# Reading a minibinder's interface with a peroxiredoxin

The target is a thioredoxin-dependent peroxiredoxin from Paracoccaceae: MTNLDISAGKPAPDFTLPRDGGGTLTLSSLRPAPVVLFAYGKDGTPTCTNEVMEFQELYPRFKAKGAEVLGLSKDKAAAHDRFIAKMGITMPLLSDHGGTMMENWGLFGEKLFFGKMVQGVLRQTVLIGGDGVIRQVWQVDKVKGHAAEVLAAVEAMA

The starting design is a 63-residue minibinder: SKYMTIAELYAMRGEHQRMYAETDAIKKKDPGSEKLQDILDKIQYILDDIEVILDYAIEQAAQ

Modelled complex:
Amino acid sequence: MTNLDISAGKPAPDFTLPRDGGGTLTLSSLRPAPVVLFAYGKDGTPTCTNEVMEFQELYPRFKAKGAEVLGLSKDKAAAHDRFIAKMGITMPLLSDHGGTMMENWGLFGEKLFFGKMVQGVLRQTVLIGGDGVIRQVWQVDKVKGHAAEVLAAVEAMA
Amino acid sequence: SKYMTIAELYAMRGEHQRMYAETDAIKKKDPGSEKLQDILDKIQYILDDIEVILDYAIEQAAQ
Repeated sequence: MTNLDISAGKPAPDFTLPRDGGGTLTLSSLRPAPVVLFAYGKDGTPTCTNEVMEFQELYPRFKAKGAEVLGLSKDKAAAHDRFIAKMGITMPLLSDHGGTMMENWGLFGEKLFFGKMVQGVLRQTVLIGGDGVIRQVWQVDKVKGHAAEVLAAVEAMA
Repeated sequence: SKYMTIAELYAMRGEHQRMYAETDAIKKKDPGSEKLQDILDKIQYILDDIEVILDYAIEQAAQ
């Protein structure tokens, strides 16, 4: 297992992951649409729910610019189905439950937490151009206003 | 050691759930205080991290 180079100017590594509603989603199948991929911790927790719902609120504006938005977590796809039904989410949610995509992308792994090493989510958002090249990576230290910041970056691409 | 023990993770679980309940209650009492809401949002960010850490550690222990 190797960490990939997830930085602006590099090609986004492809993946195929289970999604809400059954089946899978392959990143390269979305070309030439720009893609926003945001990693979060867990369906239904307060901060992760706030993040997902801020992206969902702006989702029609992302789609109007021809972009797709993908939420990504270690939850099972069935958990995503329940979360979507509860909250009225329409954007796709991807599952890396039991997989290694998030680890390989640097979105899950070892982190320092109050002086101890733990395994957990590394909260990042990745903007991928329609050409499959990473345009920007955010470290998400604060959820409020983050989705709007990402939308501004997508709008600036036009 | 630099890694959390399973005993440390279990001790965190009970307190972590209590802190969700307490922070939610405080947020509801004074929804108009932007500074208080910002502080509580930061606390809940940490609580969400703990939730994921505990989930992963418990899943690994079950294997």

On one side of the target's site, a loop carrying G41, K42 and T45 runs into a helix at P46, T47 and C48. On the other, strands and a connecting loop present hydrophobic F108, F113, F114, V118 and V121. Positive charges, including the target's K111, K116 and R123, also line the site. The binder lays its second helix across this surface, while its N-terminal loop lies beside target M117.

All structures and outcomes here are computed, by predicting each complex and assessing its interface, and none is measured. Each mutant is built from and compared with the working design, the best one so far.

## The outer surface and the rim

The first mutant changes I to E at position 39, and the model finds it more likely to bind. Neither side chain keeps a contact with the target from this spot on the second helix, and binder D48 loses its packing against target C48, so the contacts don't explain the gain. Glutamate may simply suit a position away from the interface. E39 joins the working design.

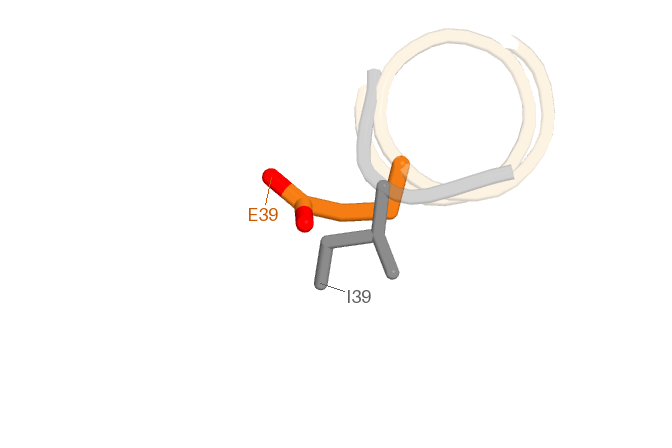
I to E at position 39, with the old side chain gray and the new one orange; target residues, blue in other close-ups, are too distant to appear. Here and below, any dashes link polar atoms that lie close in one sampled model; the text follows the consensus of the predictions, so the two can differ.

Replacing M with L at position 12 leaves the predicted chance of binding about the same. Neither hydrophobic side chain makes lasting contact with the target from the first helix, and the working design keeps M12.

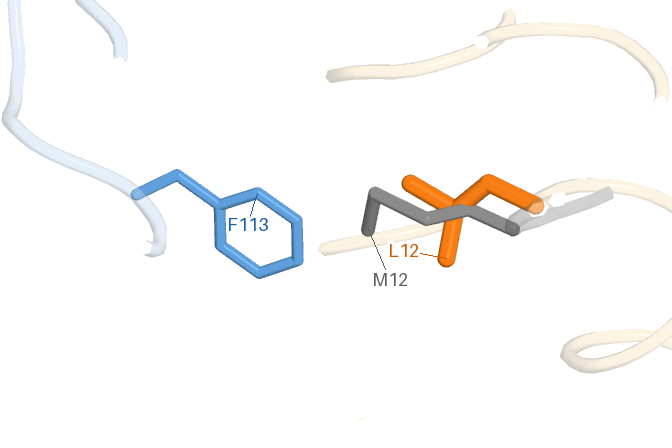
M to L at position 12, with target F113.

With Y to R at position 20, the design is about as likely to bind as before, by the model. Both residues reach from the first helix to rest against target P46, suggesting that arginine's long carbon stem can stand in for the ring. Y20 stays.

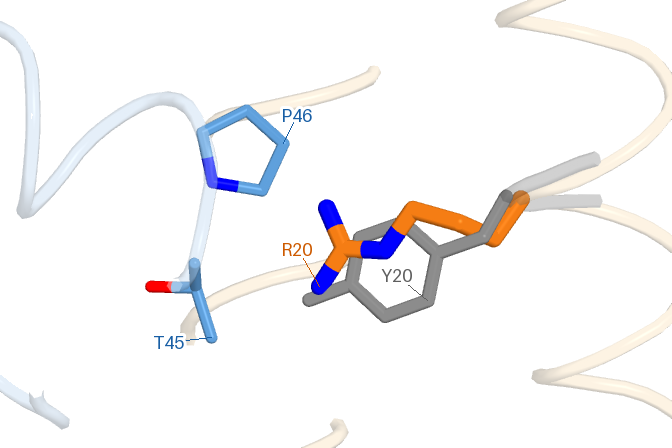
Y to R at position 20, beside target T45 and P46.

Next is Y to H at position 56, which makes modelled binding neither more nor less likely. From the second helix, histidine lies against target F108 and Q119 just as tyrosine does. The smaller ring seems adequate but brings no advantage, so Y56 remains.

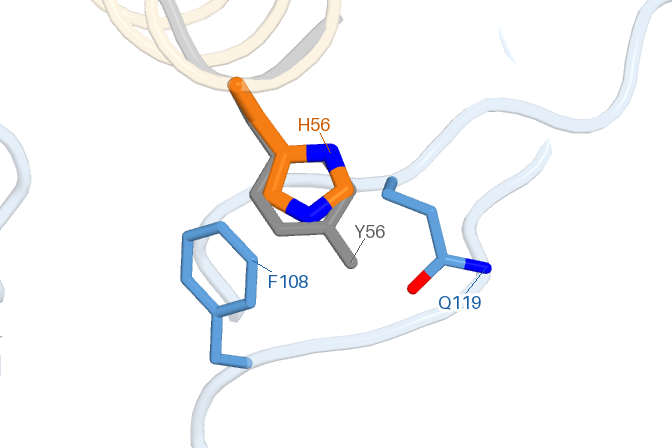
Y to H at position 56, with target F108 and Q119.

## The face of the second helix

A double mutant, Q to Y at position 44 and D to F at position 48, is far less likely to bind, by the model. In the working design, Q44 rests on target P46. Binder D48 hydrogen bonds to target T45 and T47 and to the backbone of T47 and C48. Aspartate suits the start of a helix, where backbone NH groups lack partners, whereas phenylalanine offers them no oxygen. That is a plausible cause, but the mutant cannot be placed reliably on the target, and either replacement could contribute.

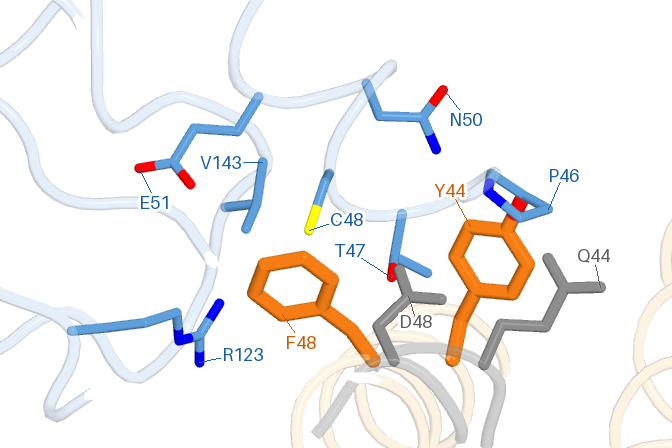
Q to Y at position 44 and D to F at position 48, near target P46, T47, C48 and R123.

Four replacements come together next: Y to F at position 20, D to Q at position 38, D to I at position 48 and D to W at position 49. The model rates binding far less likely and finds no dependable arrangement for the complex. Besides D48, the mutant gives up the acids that form salt bridges from binder D38 to target K144 and from binder D49 to target K111 and R123. Hydrophobic bulk probably fits this polar patch poorly.

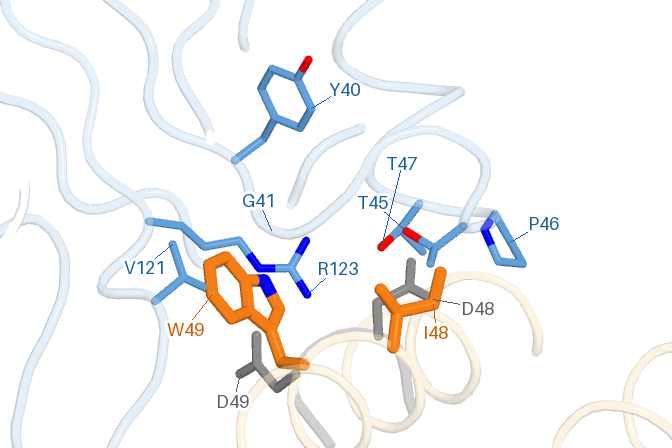
D to I at position 48 and D to W at position 49, laid onto the working design's pose near target T45, T47 and R123.

Pairing D to T at position 48 with Y to D at position 56 makes predicted binding far less likely, and the binder's placement is uncertain. Threonine can hydrogen bond, but it lacks the charge aspartate brings to the target's helix. Aspartate at position 56 has no ring to lay against target F108 and Q119, something both tyrosine and histidine supply. Either loss could matter.

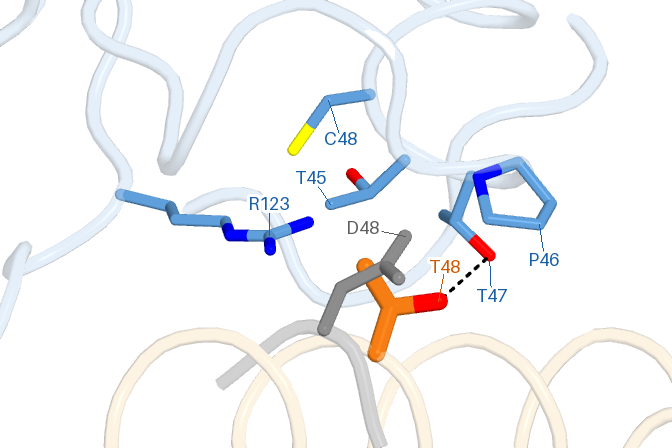
D to T at position 48, with target T45, P46, T47, C48 and R123.

Another mutant carries E to D at position 34, D to K at position 49, V to L at position 52 and I to Y at position 53. By the model, it is less likely to bind. The shorter D34 loses a salt bridge to target K144, and K49 trades those with target K111 and R123 for a like charge near K111. L52 keeps target G41 but leaves F108 and V121 for K42. Y53 holds on to target F113 and V118 and adds contacts that include a hydrogen bond to K111, apparently too little to compensate.

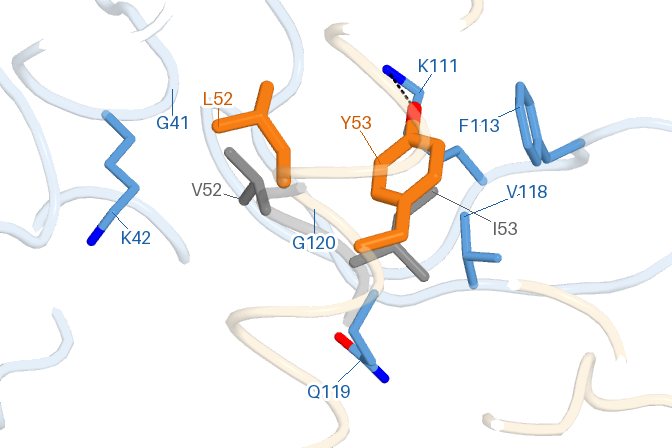
V to L at position 52 and I to Y at position 53, among target G41, K42, K111, F113 and V118.

Changing D to I at position 48 and E to N at position 59 leaves the design far less likely to bind in the prediction. Isoleucine sits against target T45 and P46 but makes none of aspartate's hydrogen bonds. Nearby, binder Q44 leaves target P46, and binder Y45 loses its hydrogen bond to the backbone of target V140. Since E59 only grazes target H97, position 48 is the likelier cause, though it is not changed alone.

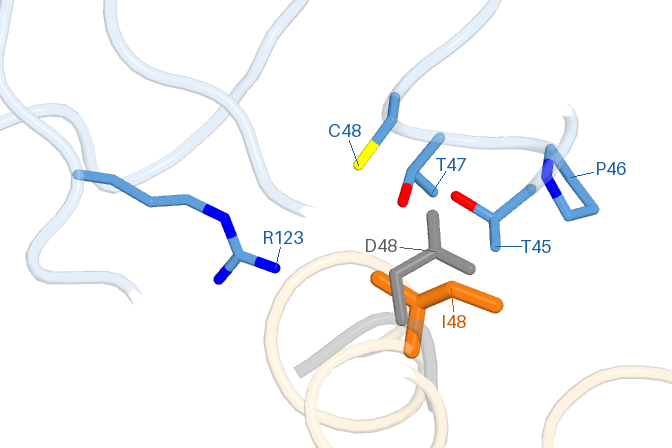
D to I at position 48, facing target T45, P46, T47 and C48.

The next mutant combines E to K at position 8, D to Q at position 49, I to K at position 50 and E to R at position 59. Binding is far less likely, according to the model. Q49 and K50 still touch target F113, but the salt bridges from position 8 to target K116 and from position 49 to target K111 and R123 disappear. Every replacement makes the binder more positive, which may be costly opposite these basic residues. The working design still differs from the start only by E39.

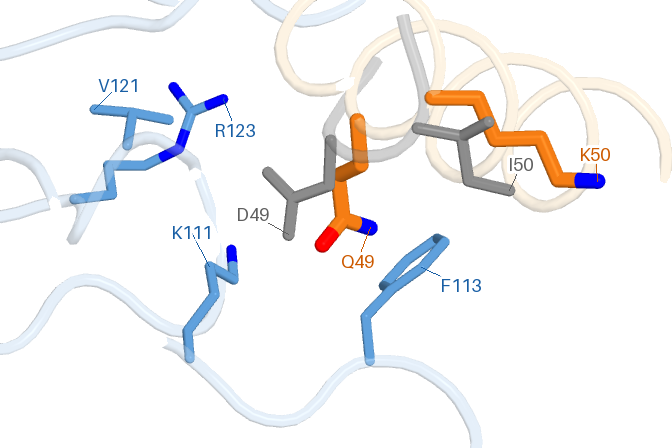
D to Q at position 49 and I to K at position 50, with target K111, F113, V121 and R123.

## The N-terminal loop and both helices

With K to R at position 2 and M to D at position 4, the model judges the design more likely to bind. Before, K2 pairs backbones with target M117, and M4 rests on target K116 and V118. Neither new residue holds a contact. Elsewhere, binder M12 and H16 meet target F114 and binder Y45 gains a backbone hydrogen bond to target T47, while other contacts lapse, including binder D38's salt bridge. A shift that engages the first helix may explain the gain. Both replacements are carried forward.

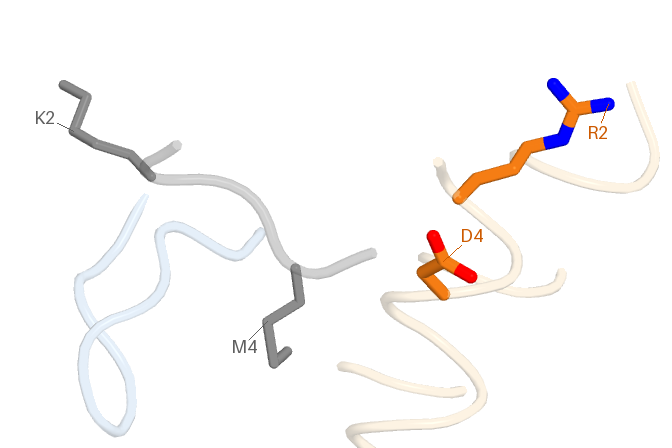
K to R at position 2 and M to D at position 4, with the old binder laid onto the new pose and no target residue near enough to draw.

Going back from R to K at position 2 makes no real difference to the predicted likelihood of binding. Neither residue stays in touch with the target here. This points to D4 as the main source of the preceding gain, and R2 is retained.

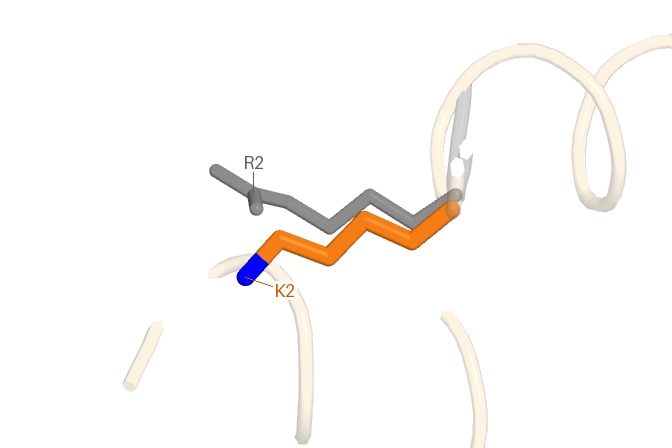
R to K at position 2, with no target residue in range.

Now come E to D at position 8, D to L at positions 48 and 49, and I to W at position 53. This mutant is far less likely to bind, by the model, and has no trustworthy bound structure. Leucines cannot reproduce D48's hydrogen bonds or D49's salt bridges. Tryptophan may also crowd target F113 and V118, and the shorter D8 may fall short of target K116, but these effects cannot be separated.

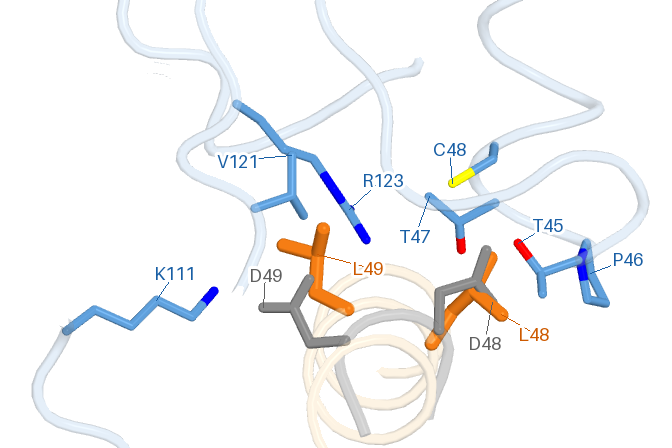
D to L at positions 48 and 49, laid onto the working design's pose near target T45, T47, C48, K111 and R123.

After I to L at position 26, modelled binding is about as likely as before. These similar side chains on the first helix make no persistent contact with the target, and I26 stays.

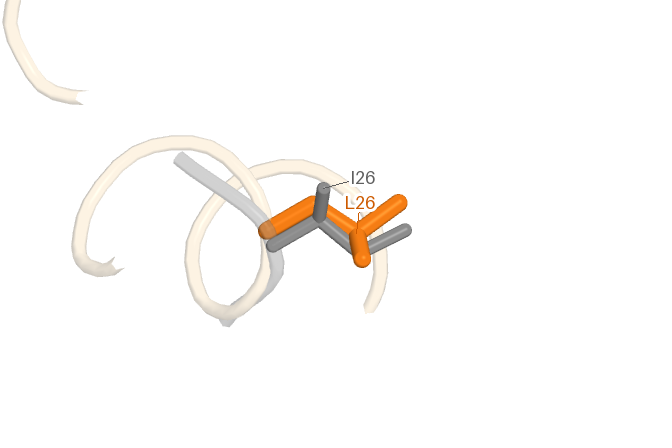
I to L at position 26, with no target residue close enough to show.

M to L at position 12 returns in the current working design, and the computed chance of binding again holds level. This time methionine lies against target F113 and F114, and leucine does likewise. The aromatic patch appears to accept either, and M12 is kept.

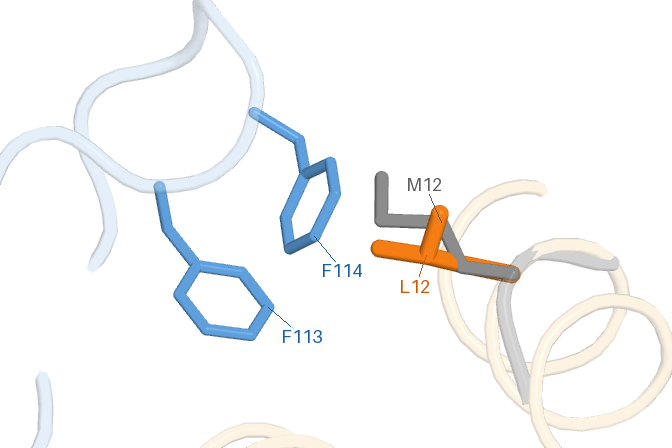
M to L at position 12, beside target F113 and F114.

A mutant with D to A at position 49, I to L at position 50, V to I at position 52 and E to K at position 59 is predicted to be far less likely to bind. A49 and L50 still meet target F113, but the salt bridges to target K111 and R123 are gone. Like leucine earlier, I52 exchanges target F108 and V121 for K42, hinting that valine is the better size. A new salt bridge from binder E51 to target K42 does not rescue the mutant.

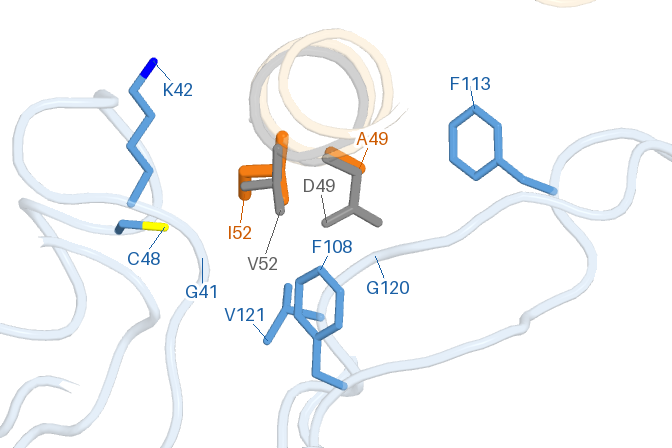
D to A at position 49 and V to I at position 52, with target G41, K42, F108, F113 and V121.

The single replacement Q to M at position 44 makes binding far less likely, by the model. Methionine still rests on target P46 and even gains a backbone hydrogen bond to T47, so the local contacts don't explain the drop. Farther off, binder M12 leaves target F113 and F114, binder E8 loses its salt bridge to target K116, and binder R13 approaches the like-charged target K42. The whole binder may be settling less favorably. Q44 stays.

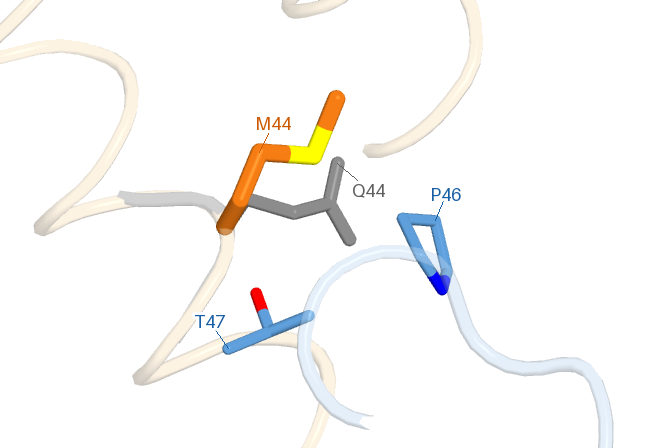
Q to M at position 44, beside target P46 and T47.

Next come D to M at position 4, E to R at position 8, M to L at position 12 and I to L at position 26. Together they make the design more likely to bind, in the model's estimate. M4 nestles against target F113, K116 and V118 and pairs backbones with M117, while binder S1, R2 and Y3 gain contacts along the same strand. L12 keeps target F113 and F114, and L26 stays clear of the target. R8 replaces a salt bridge to target K116 with a nearby like charge.

Each leucine is neutral alone, so the re-engaged loop is a plausible explanation. Yet removing M4 accompanies a gain earlier, which suggests its value depends on the surrounding sequence. All four replacements enter the working design.

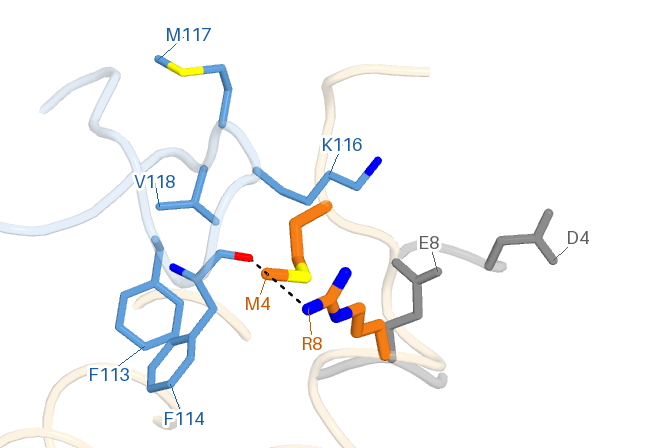
D to M at position 4 and E to R at position 8, with the old binder laid onto the new pose beside target F113, F114, K116, M117 and V118.

Combining R to E at position 2, Q to L at position 44, Y to M at position 45 and V to E at position 52 gives a mutant that the model considers far less likely to bind and cannot position with confidence. In the working design, Y45 lies against target T47, R123 and D141 and hydrogen bonds to the backbone of V140. Methionine lacks its ring and hydroxyl. E52 would bring a charge to hydrophobic target F108 and V121, and L44, like M44, removes glutamine's amide. Any of these could contribute, and the working design is unchanged.

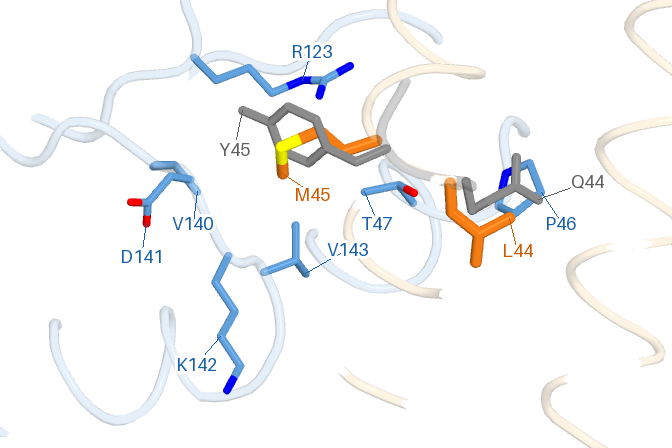
Q to L at position 44 and Y to M at position 45, near target P46, T47, R123, V140 and D141.

## The whole interface

The best design overall is: SRYMTIARLYALRGEHQRMYAETDALKKKDPGSEKLQDELDKIQYILDDIEVILDYAIEQAAQ

Relative to the start, it carries K to R at position 2, E to R at position 8, M to L at position 12, I to L at position 26 and I to E at position 39. By the model it is far more likely to bind than the starting design, and its interface is predicted with confidence.

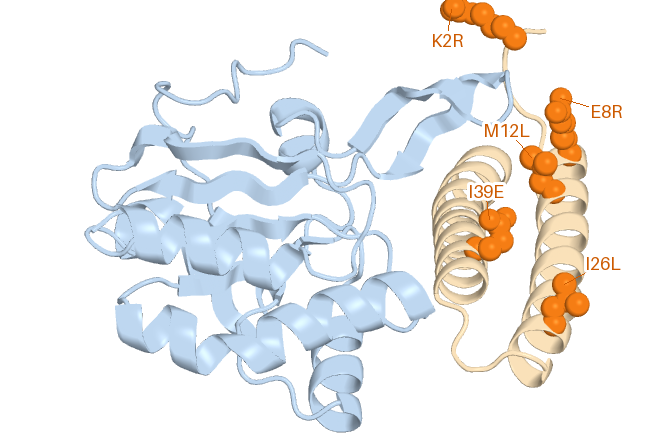
The final complex, with the target pale blue, the binder pale orange and side chains that differ from the start as orange spheres.

The predictions favor an acidic center on the binder's second helix: D48 to accept hydrogen bonds around target T45, T47 and C48, and D49 to pair with target K111 and R123. Every mutant lacking either aspartate fares worse, although each also carries other replacements. Around that center, they favor glutamine at position 44 against target P46 and, on less direct evidence, tyrosine at position 45 and a compact valine at position 52.

The favored design also covers target F113, F114 and V118 with hydrophobic side chains, including binder L12, I46, I50 and I53. Binder position 12 accepts methionine or leucine, position 20 tyrosine or arginine, and position 56 tyrosine or histidine. The predicted gains come from mutants that leave the second helix's binding face intact and vary its outer surface, the N-terminal loop or the first helix. The models argue against removing the central acids, making position 44 hydrophobic, or putting a larger or charged side chain at position 52.